# Reading a nanobody interface on a sulfur carrier protein

A methionine near the end of a helix offers its long, flexible, nonpolar side chain to an approaching binder. It belongs to our target, the bacterial molybdopterin synthase sulfur carrier subunit, and the site we are examining spans that helix and a neighbouring strand.

Here is the target: MATVIFFASIREDLGTNQMSVDIESGTRVSALINALATMNGPEWGAILKAENIKIAVNQELITSDIELNAQDEVAFFPPVTGG

Here is the starting binder, a nanobody of 126 residues: QVQLVESGGGLVQAGGSLRLSCAASGLIDSLAAMAWFRRAPGKEREFVAAIFVPTNIKYYADSVKGRFTISRDHAKNTVSLQMNSLRPEDTAVYYCAALGKDSKGAALRPEDLDYWGQGTRVTVSA

Structure prediction before any mutation:
Amino acid sequence: MATVIFFASIREDLGTNQMSVDIESGTRVSALINALATMNGPEWGAILKAENIKIAVNQELITSDIELNAQDEVAFFPPVTGG
Amino acid sequence: QVQLVESGGGLVQAGGSLRLSCAASGLIDSLAAMAWFRRAPGKEREFVAAIFVPTNIKYYADSVKGRFTISRDHAKNTVSLQMNSLRPEDTAVYYCAALGKDSKGAALRPEDLDYWGQGTRVTVSA
């Protein structure tokens, strides 16, 4: 299972710090984000799809829509001020 | 329009297994996700598991993780829930539900799901 982690204001806004999601290797980060938004509703979509949100996969920031492995760790950080 | 019909419920002893099935008919290409919910006596409906279409991303409630497995057979337009290591606390009516691709503000909450089956009863005896 992949582990999804929410930091800082994202954790507080969503009311949880992590969750597990079962994905197949090759799943794109964008597909995971869409599923997370659908799982929990439009507030989750607004937060997770925000412009300048920071995403790390296995503790490495990503700059493009990459493919995941089934046991990856995906972390979301809030946008920085002045961005 | 989509119609959902559950089957596979019944009586089982604790530690046993059951497999639920949900057959979908109608405009099934319009679905974004299918899910299982359950309602125990005296409680609200609670989320059990979901599978997204076409990605097969799956999500489970913490209470069933590692014991239940959701799967989809697109050839037969069915979604199944394999329930292993059943506990008396799993006793509930299990509902199949589905979310359409065009649902505005969609979530996997009971009030936001577009289609529901009639439910199948699962009883787990001690």
């Amino acid at each position: 299972m992949a582990t999804v982690i929410f930091f800082a204001s994202i954790r507080e806004d969503l009311g949880t710090n992590q969750m597990s999601v079962d994905i197949e290797s090759g799943t794109r980060v964008s597909a995971l984000i869409n599923a997370l938004a659908t799982m929990n509703g439009p507030e989750w979509g607004a937060i997770l799809k925000a412009e300048n949100i920071k995403i790390a996969v296995n503790q490495e920031l990503i700059t493009s829509d990459i493919e995941l492995n089934a046991q990856d760790e995906v972390a979301f950080f809030p946008p920085v001020t002045g961005g | 329009q989509v119609q959902l019909v559950e089957s596979g419920g019944g009586l089982v002893q604790a530690g046993g297994s059951l497999r639920l099935s949900c057959a979908a008919s109608g405009l099934i290409d319009s679905l974004a996700a299918m899910a299982w919910f359950r309602r125990a006596p005296g409680k609200e409906r609670e989320f059990v598991a979901a599978i997204f279409v076409p990605t097969n991303i799956k999500y489970y409630a913490d209470s069933v993780k590692g014991r239940f497995t959701i799967s989809r057979d697109h050839a037969k337009n069915t979604v199944s829930l394999q329930m292993n290591s059943l506990r008396p606390e799993d006793t509930a009516v299990y509902y199949c539900a589905a979310l359409g691709k065009d649902s505005k503000g969609a979530a996997l909450r009971p009030e936001d799901l577009d289609y529901w089956g009639q439910g199948t009863r699962v009883t787990v005896s001690a």

Residues are numbered sequentially along each chain, with no antibody numbering scheme. Every structure and every effect on binding described here is predicted by computer, and none is measured.

At the start, that methionine, target Met39, meets the binder's Phe52 and Tyr59 from the CDR2 loop and Leu108 from CDR3. Binder Ile57 lies against the helix and the loop before it, while binder Lys58 forms a backbone hydrogen bond with target Asp22. Each trial modifies the best design so far and is judged against it.

## CDR3 and the face of the helix

Is it correct to say that the K104T variant outperforms the starting design? Yes, it is predicted to bind better. Neither lysine nor threonine at this CDR3 position keeps a steady contact with the target, so the contacts do not explain the gain. K104T is carried forward.

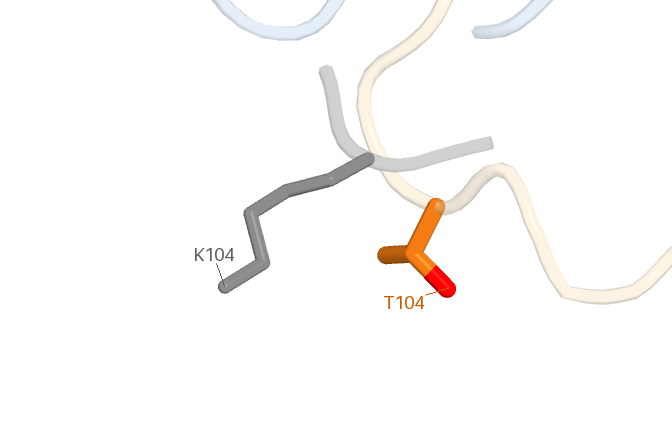
K104T is shown with the old side chain in gray and the new one in orange; target residues, blue in these close-ups, are too distant to appear here. Here and below, any dashes link polar atoms that lie close in one sampled model; the text goes by what most predictions agree on, which may be fewer bonds.

Can you say whether, after F52W, the binder attaches better than before? No, it is predicted to attach far less well. Binder Phe52 rests against Ala35, Thr38 and Met39 on the target helix, and with tryptophan the model finds no reliable placement for the binder. The larger double ring probably cannot fit the same space, and we keep phenylalanine.

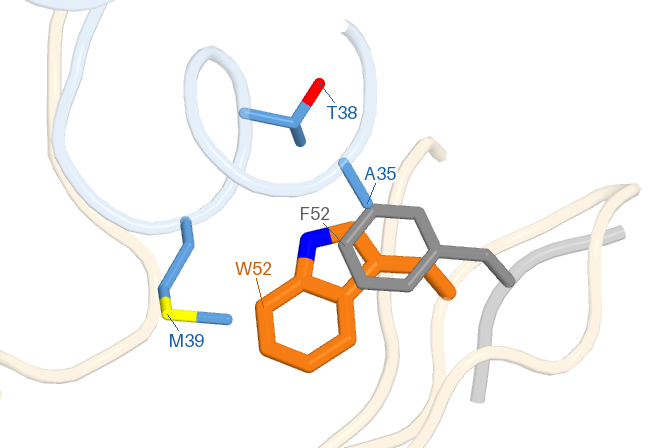
F52W is shown with target Ala35, Thr38 and Met39.

How would A106T change the interaction? It is expected to weaken it. Binder Ala106 only grazes target Ala37, Thr38 and Gly41, and threonine adds an equally faint contact with Pro42. A branched side chain may sit awkwardly at the end of the helix, although such light contacts are thin evidence. Alanine stays.

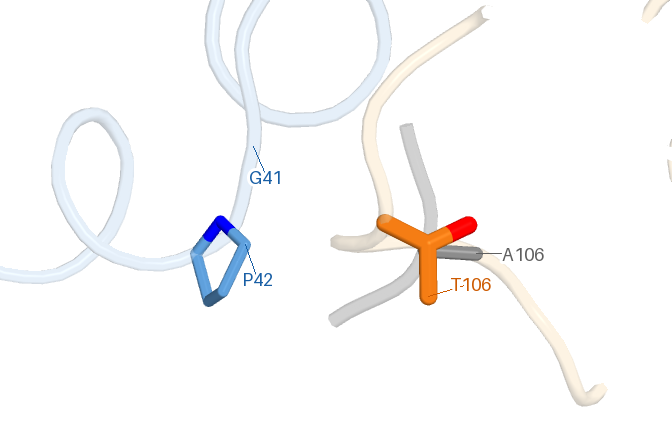
A106T is shown with target Gly41 and Pro42.

## The tip of CDR2

Does N56G outperform the best design so far? No, it underperforms in the prediction. Binder Asn56 lies against target Glu24 and hydrogen-bonds to it, whereas glycine merely brushes target Asp22. A contact gained between binder Lys65 and target Met1 apparently cannot make up for the lost bond, or perhaps for a floppier loop. We keep asparagine.

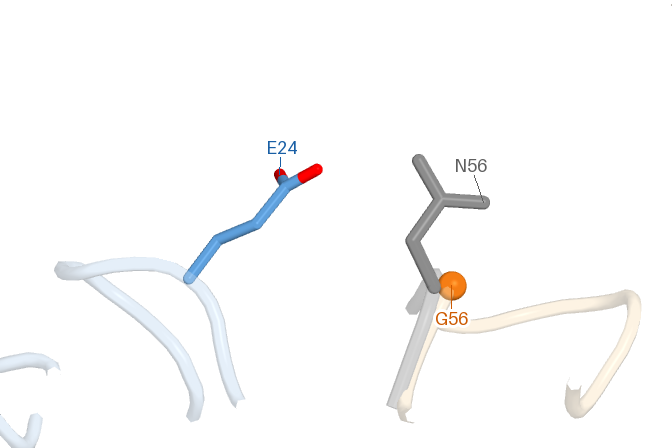
N56G is shown with target Glu24.

After I57K, does the binder attach better? No, its predicted attachment is far poorer. Binder Ile57 nestles among target Ile23, Thr27, Ala31 and Ala35, and the lysine variant has no dependable bound arrangement. Burying a charge in this largely nonpolar patch likely costs too much, so isoleucine remains.

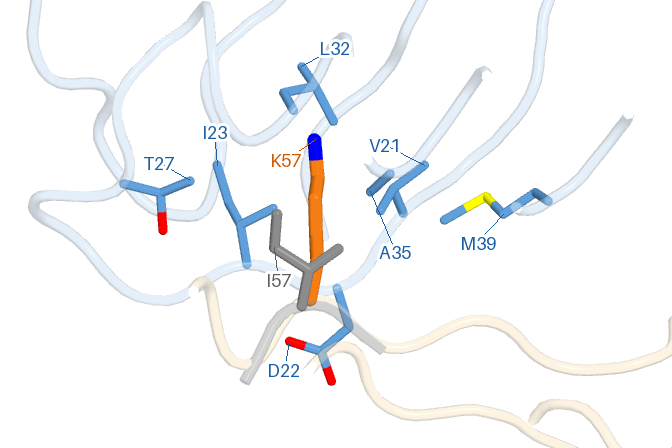
I57K is laid onto the earlier design's pose, among target residues including Ile23, Thr27, Leu32 and Ala35.

What would T55L do to the interaction? It would greatly weaken it, according to the model. Binder Thr55 makes only glancing contact with target Glu24, Thr27 and Ala31, yet with leucine the complex cannot be modelled with confidence. Those light contacts leave the cause open, though threonine may help to shape the CDR2 turn. The substitution is dropped.

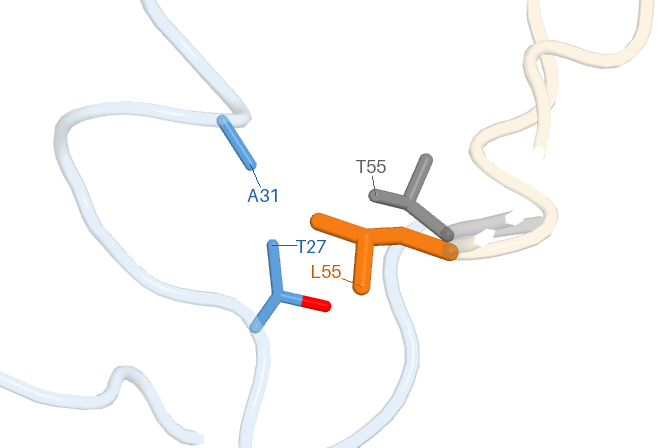
T55L is laid onto the earlier design's pose, beside target Thr27 and Ala31.

## Along the helix and past its end

Is it correct to say that L108G outperforms the best design so far? Yes, and by a large predicted margin. Binder Leu108 lies against target Thr38 and Met39, with a backbone hydrogen bond to Thr38. Glycine gives up that packing and bonds to the backbone of Met39.

New contacts also form elsewhere: binder Phe47 with target Met39, binder Tyr59 with target Ser20, and binder Ala106 with target Asn40. Meanwhile, binder Asn56 loses its hydrogen bond to target Glu24. Removing a bulky side chain seems to let the nanobody settle more favorably around the end of the helix. L108G is carried forward.

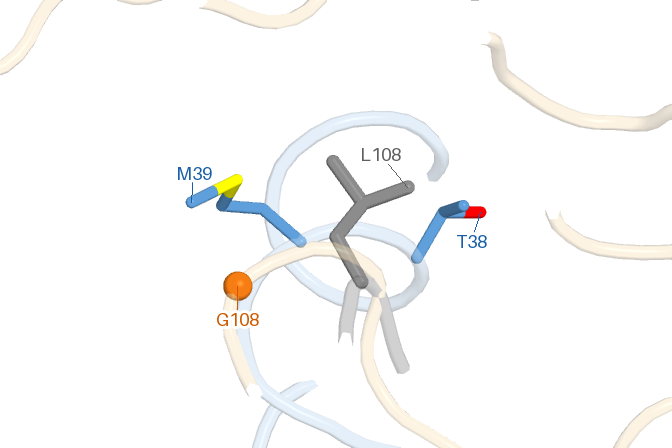
L108G is shown with target Thr38 and Met39.

Would you say that the binder attaches better after I57V? No, it is computed to attach far less well. Valine, one carbon smaller, still reaches target Ile23 and Ala35 but loses Thr27 and Ala31. Binder Thr55 picks up the contact with Ala31, while binder Tyr59 loses target Ser20. This design appears to depend on filling the patch completely, and we keep isoleucine.

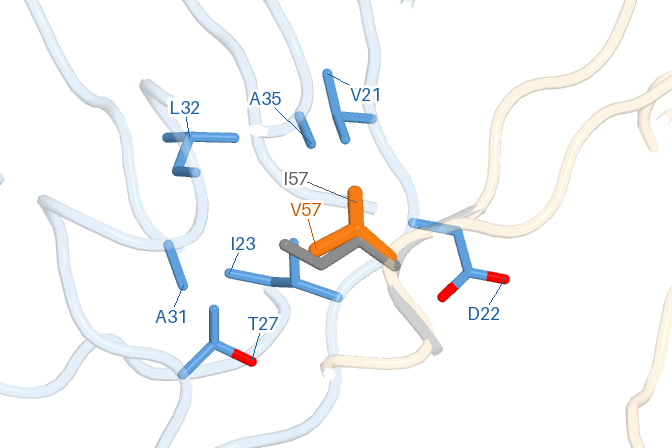
I57V is shown among target residues including Ile23, Thr27, Ala31 and Ala35.

How would T104A change the interaction? It likely wouldn't, as predicted binding is about the same. Both side chains just skim target Pro42. This suggests that the earlier gain at binder position 104 owes more to removing lysine than to anything threonine supplies. Threonine stays in place.

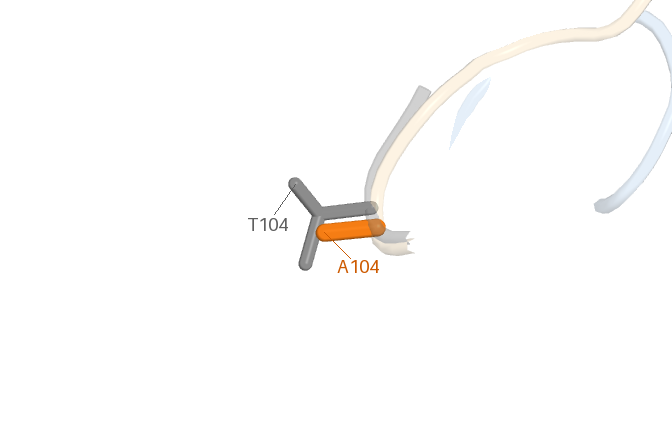
T104A is shown with no target residue near enough to be drawn.

## CDR2 between the helix and the strand

Does the I57Q variant outperform the best design so far? No, it is predicted to fall far short. Isoleucine's contacts with target Ile23, Thr27, Ala31 and Ala35 give way to a complex with no trustworthy geometry. Glutamine is uncharged, so we can infer that polarity, or the loss of a compact branched shape, is enough to upset this patch. Isoleucine is retained.

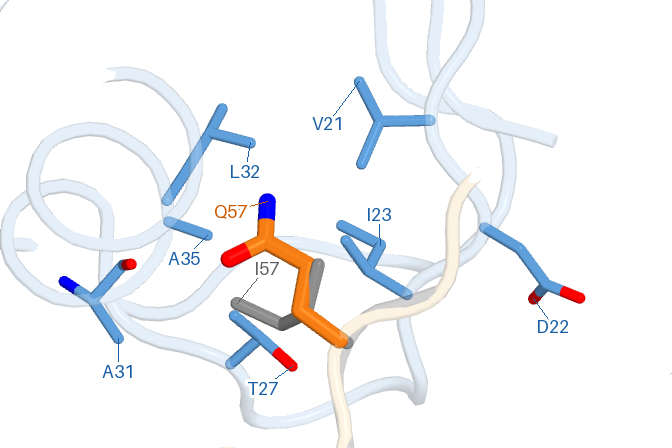
I57Q is laid onto the earlier design's pose, among target residues including Ile23, Thr27, Ala31 and Ala35.

Can you say whether K58M makes the binder attach better? No, it attaches less well in the model. Lysine and methionine both lie against target Asp22 and keep the backbone hydrogen bond to it, so the contacts alone do not explain the loss. Lysine's positive charge may complement the target's acidic Asp22 and Glu24 even without a steady salt bridge. We keep lysine.

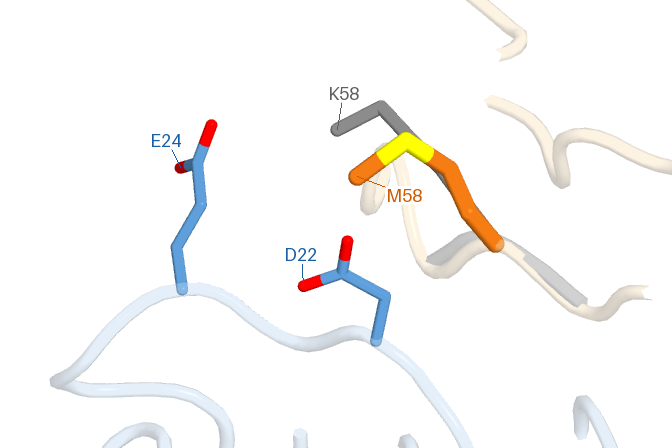
K58M is shown with target Asp22 and Glu24.

How would V53L and Y59F together change the interaction? They are predicted to strengthen it. Binder position 53 has no lasting target contact before or after. Binder Tyr59 touches target Met19, Ser20 and Met39, while phenylalanine keeps both methionines and trades Ser20 for Val21, Ala35 and Leu36.

Without its hydroxyl, the ring plausibly sinks further into the nonpolar groove between strand and helix. Since the substitutions arrive together, however, neither can be given the credit alone. Both are carried forward.

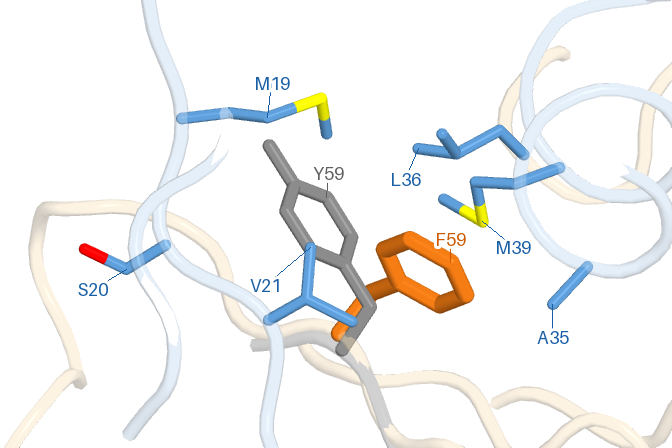
Y59F is shown with target Met19, Ser20, Val21, Ala35, Leu36 and Met39.

Is it correct to say that K58W outperforms the best design so far? No, its predicted binding is far worse. Tryptophan preserves the backbone bond and packing with target Asp22 and adds Ile23 and Glu24, and binder Asn56 also comes to rest on Glu24. A broader contact is thus no guarantee of a better result. As with methionine, the lost positive charge may matter, and the bulky ring may add strain. Lysine remains.

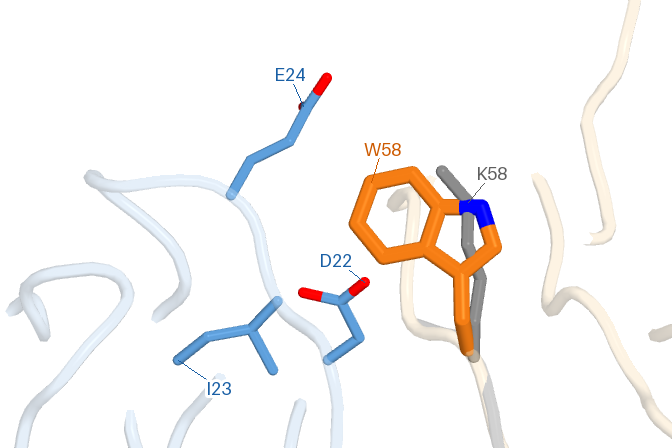
K58W is shown with target Asp22, Ile23 and Glu24.

With Leu53 and Phe59 now in the binder, does it attach better after I57V? No, it is expected to attach about as before. Valine again holds target Ile23 and Ala35 and lets go of Thr27 and Ala31, but this time without the large penalty. Perhaps the interface with V53L and Y59F has enough nonpolar packing to spare a little. Isoleucine stays, and we see that a substitution's cost can depend on its surroundings.

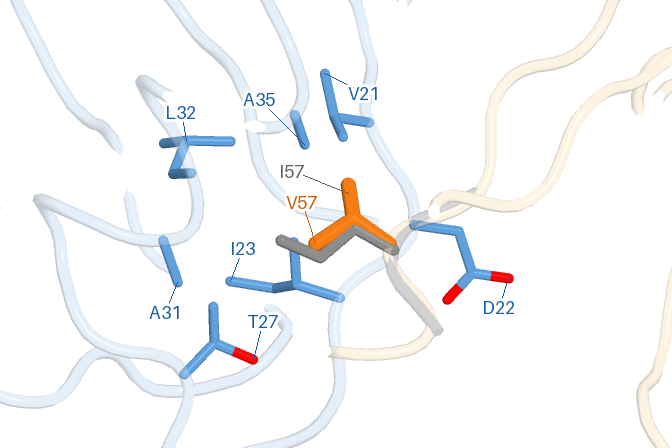
I57V is shown with target residues including Val21, Ile23, Thr27, Ala31 and Ala35.

## Around the target's Met39 and Glu43

What would T104I do to the interaction? It would likely leave it unchanged, according to the prediction. Isoleucine, like threonine, only grazes target Pro42, so its extra nonpolar surface seems to find little to cover. We keep threonine.

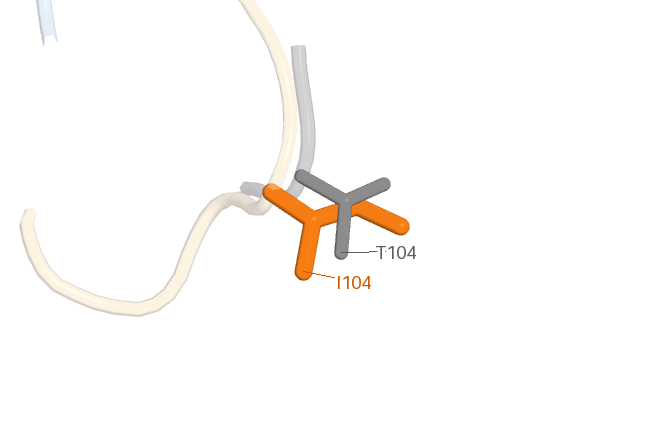
T104I is shown with no target residue within drawing distance.

Does a variant with both T55Y and R109G outperform the best design so far? No, it is predicted to underperform by a wide margin. At binder position 55, threonine and tyrosine both rest on target Ala31. Binder Arg109 hydrogen-bonds to the backbone of target Asn40 and forms a salt bridge with target Glu43, and glycine keeps neither interaction.

Losing those polar links is a tempting explanation, but T55L has already shown that position 55 can be sensitive, so we cannot divide the blame. Neither substitution is kept.

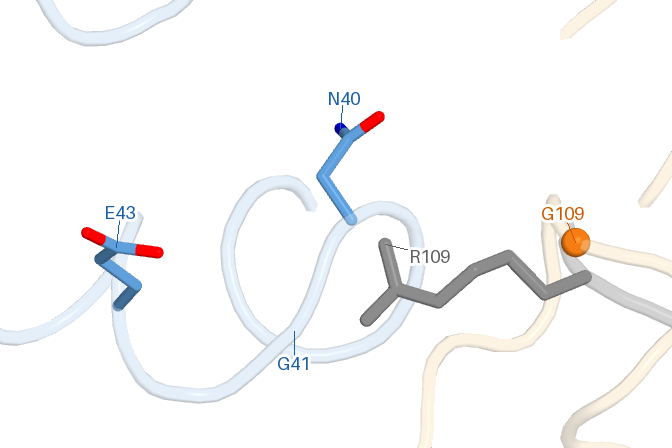
R109G is shown with target Asn40, Gly41 and Glu43.

Would you say that the binder attaches better after A50D? No, its computed attachment is about as before. Aspartate lies against target Met39 just as alanine does, while binder Ala107 loses its packing on that methionine. We might expect a charge beside a nonpolar side chain to be costly, and the contacts do not explain why it is tolerated. Alanine is retained.

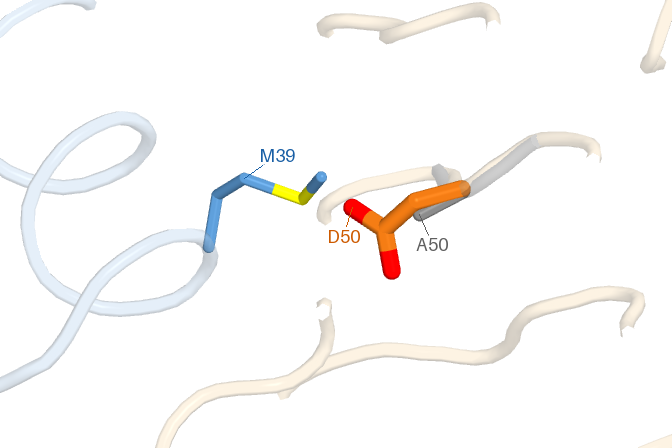
A50D is shown with target Met39.

## The whole interface

The best design overall carries V53L, Y59F, K104T and L108G, and it is predicted to bind far better than the starting nanobody.

Here is its sequence: QVQLVESGGGLVQAGGSLRLSCAASGLIDSLAAMAWFRRAPGKEREFVAAIFLPTNIKFYADSVKGRFTISRDHAKNTVSLQMNSLRPEDTAVYYCAALGKDSTGAAGRPEDLDYWGQGTRVTVSA

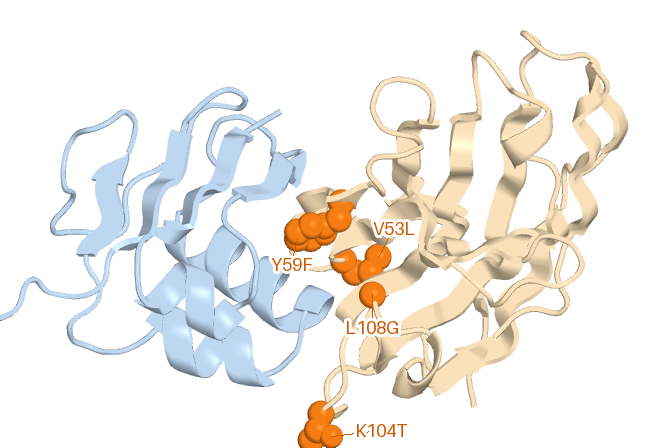
The whole final complex is shown with the target in pale blue, the binder in pale orange and the side chains that differ from the start as orange spheres.

What, then, does this target want from a binder? Along its helix and the adjoining groove, the predictions favor nonpolar side chains of well-matched size. Binder Phe52 covers target Asn34, Ala35 and Thr38, and binder Phe59, favored together with Leu53, reaches between target Met19 and Met39. Binder Ile57 fills the patch around target Ile23 and Ala31, where valine is tolerated only in the design that has Leu53 and Phe59.

At the end of the helix, the predictions favor small residues that let the backbones meet. Binder Ala106 rests on target Asn40, and binder Ala107 and Gly108 hydrogen-bond to the backbone of target Met39, which the binder's Phe47 and Ala50 also touch. At the acidic edges, the favored design places binder Lys58 at target Asp22 and binder Arg109 at target Glu43, although the arginine's contribution is never tested alone.

The predictions argue against tryptophan at binder position 52, polar or charged side chains at 57, nonpolar replacements for Lys58, and added bulk at 106 or 108. They also favor leaving the binder's Thr55 and Asn56 as they are. Binder position 104 allows more freedom, with threonine, alanine and isoleucine faring alike and lysine less well.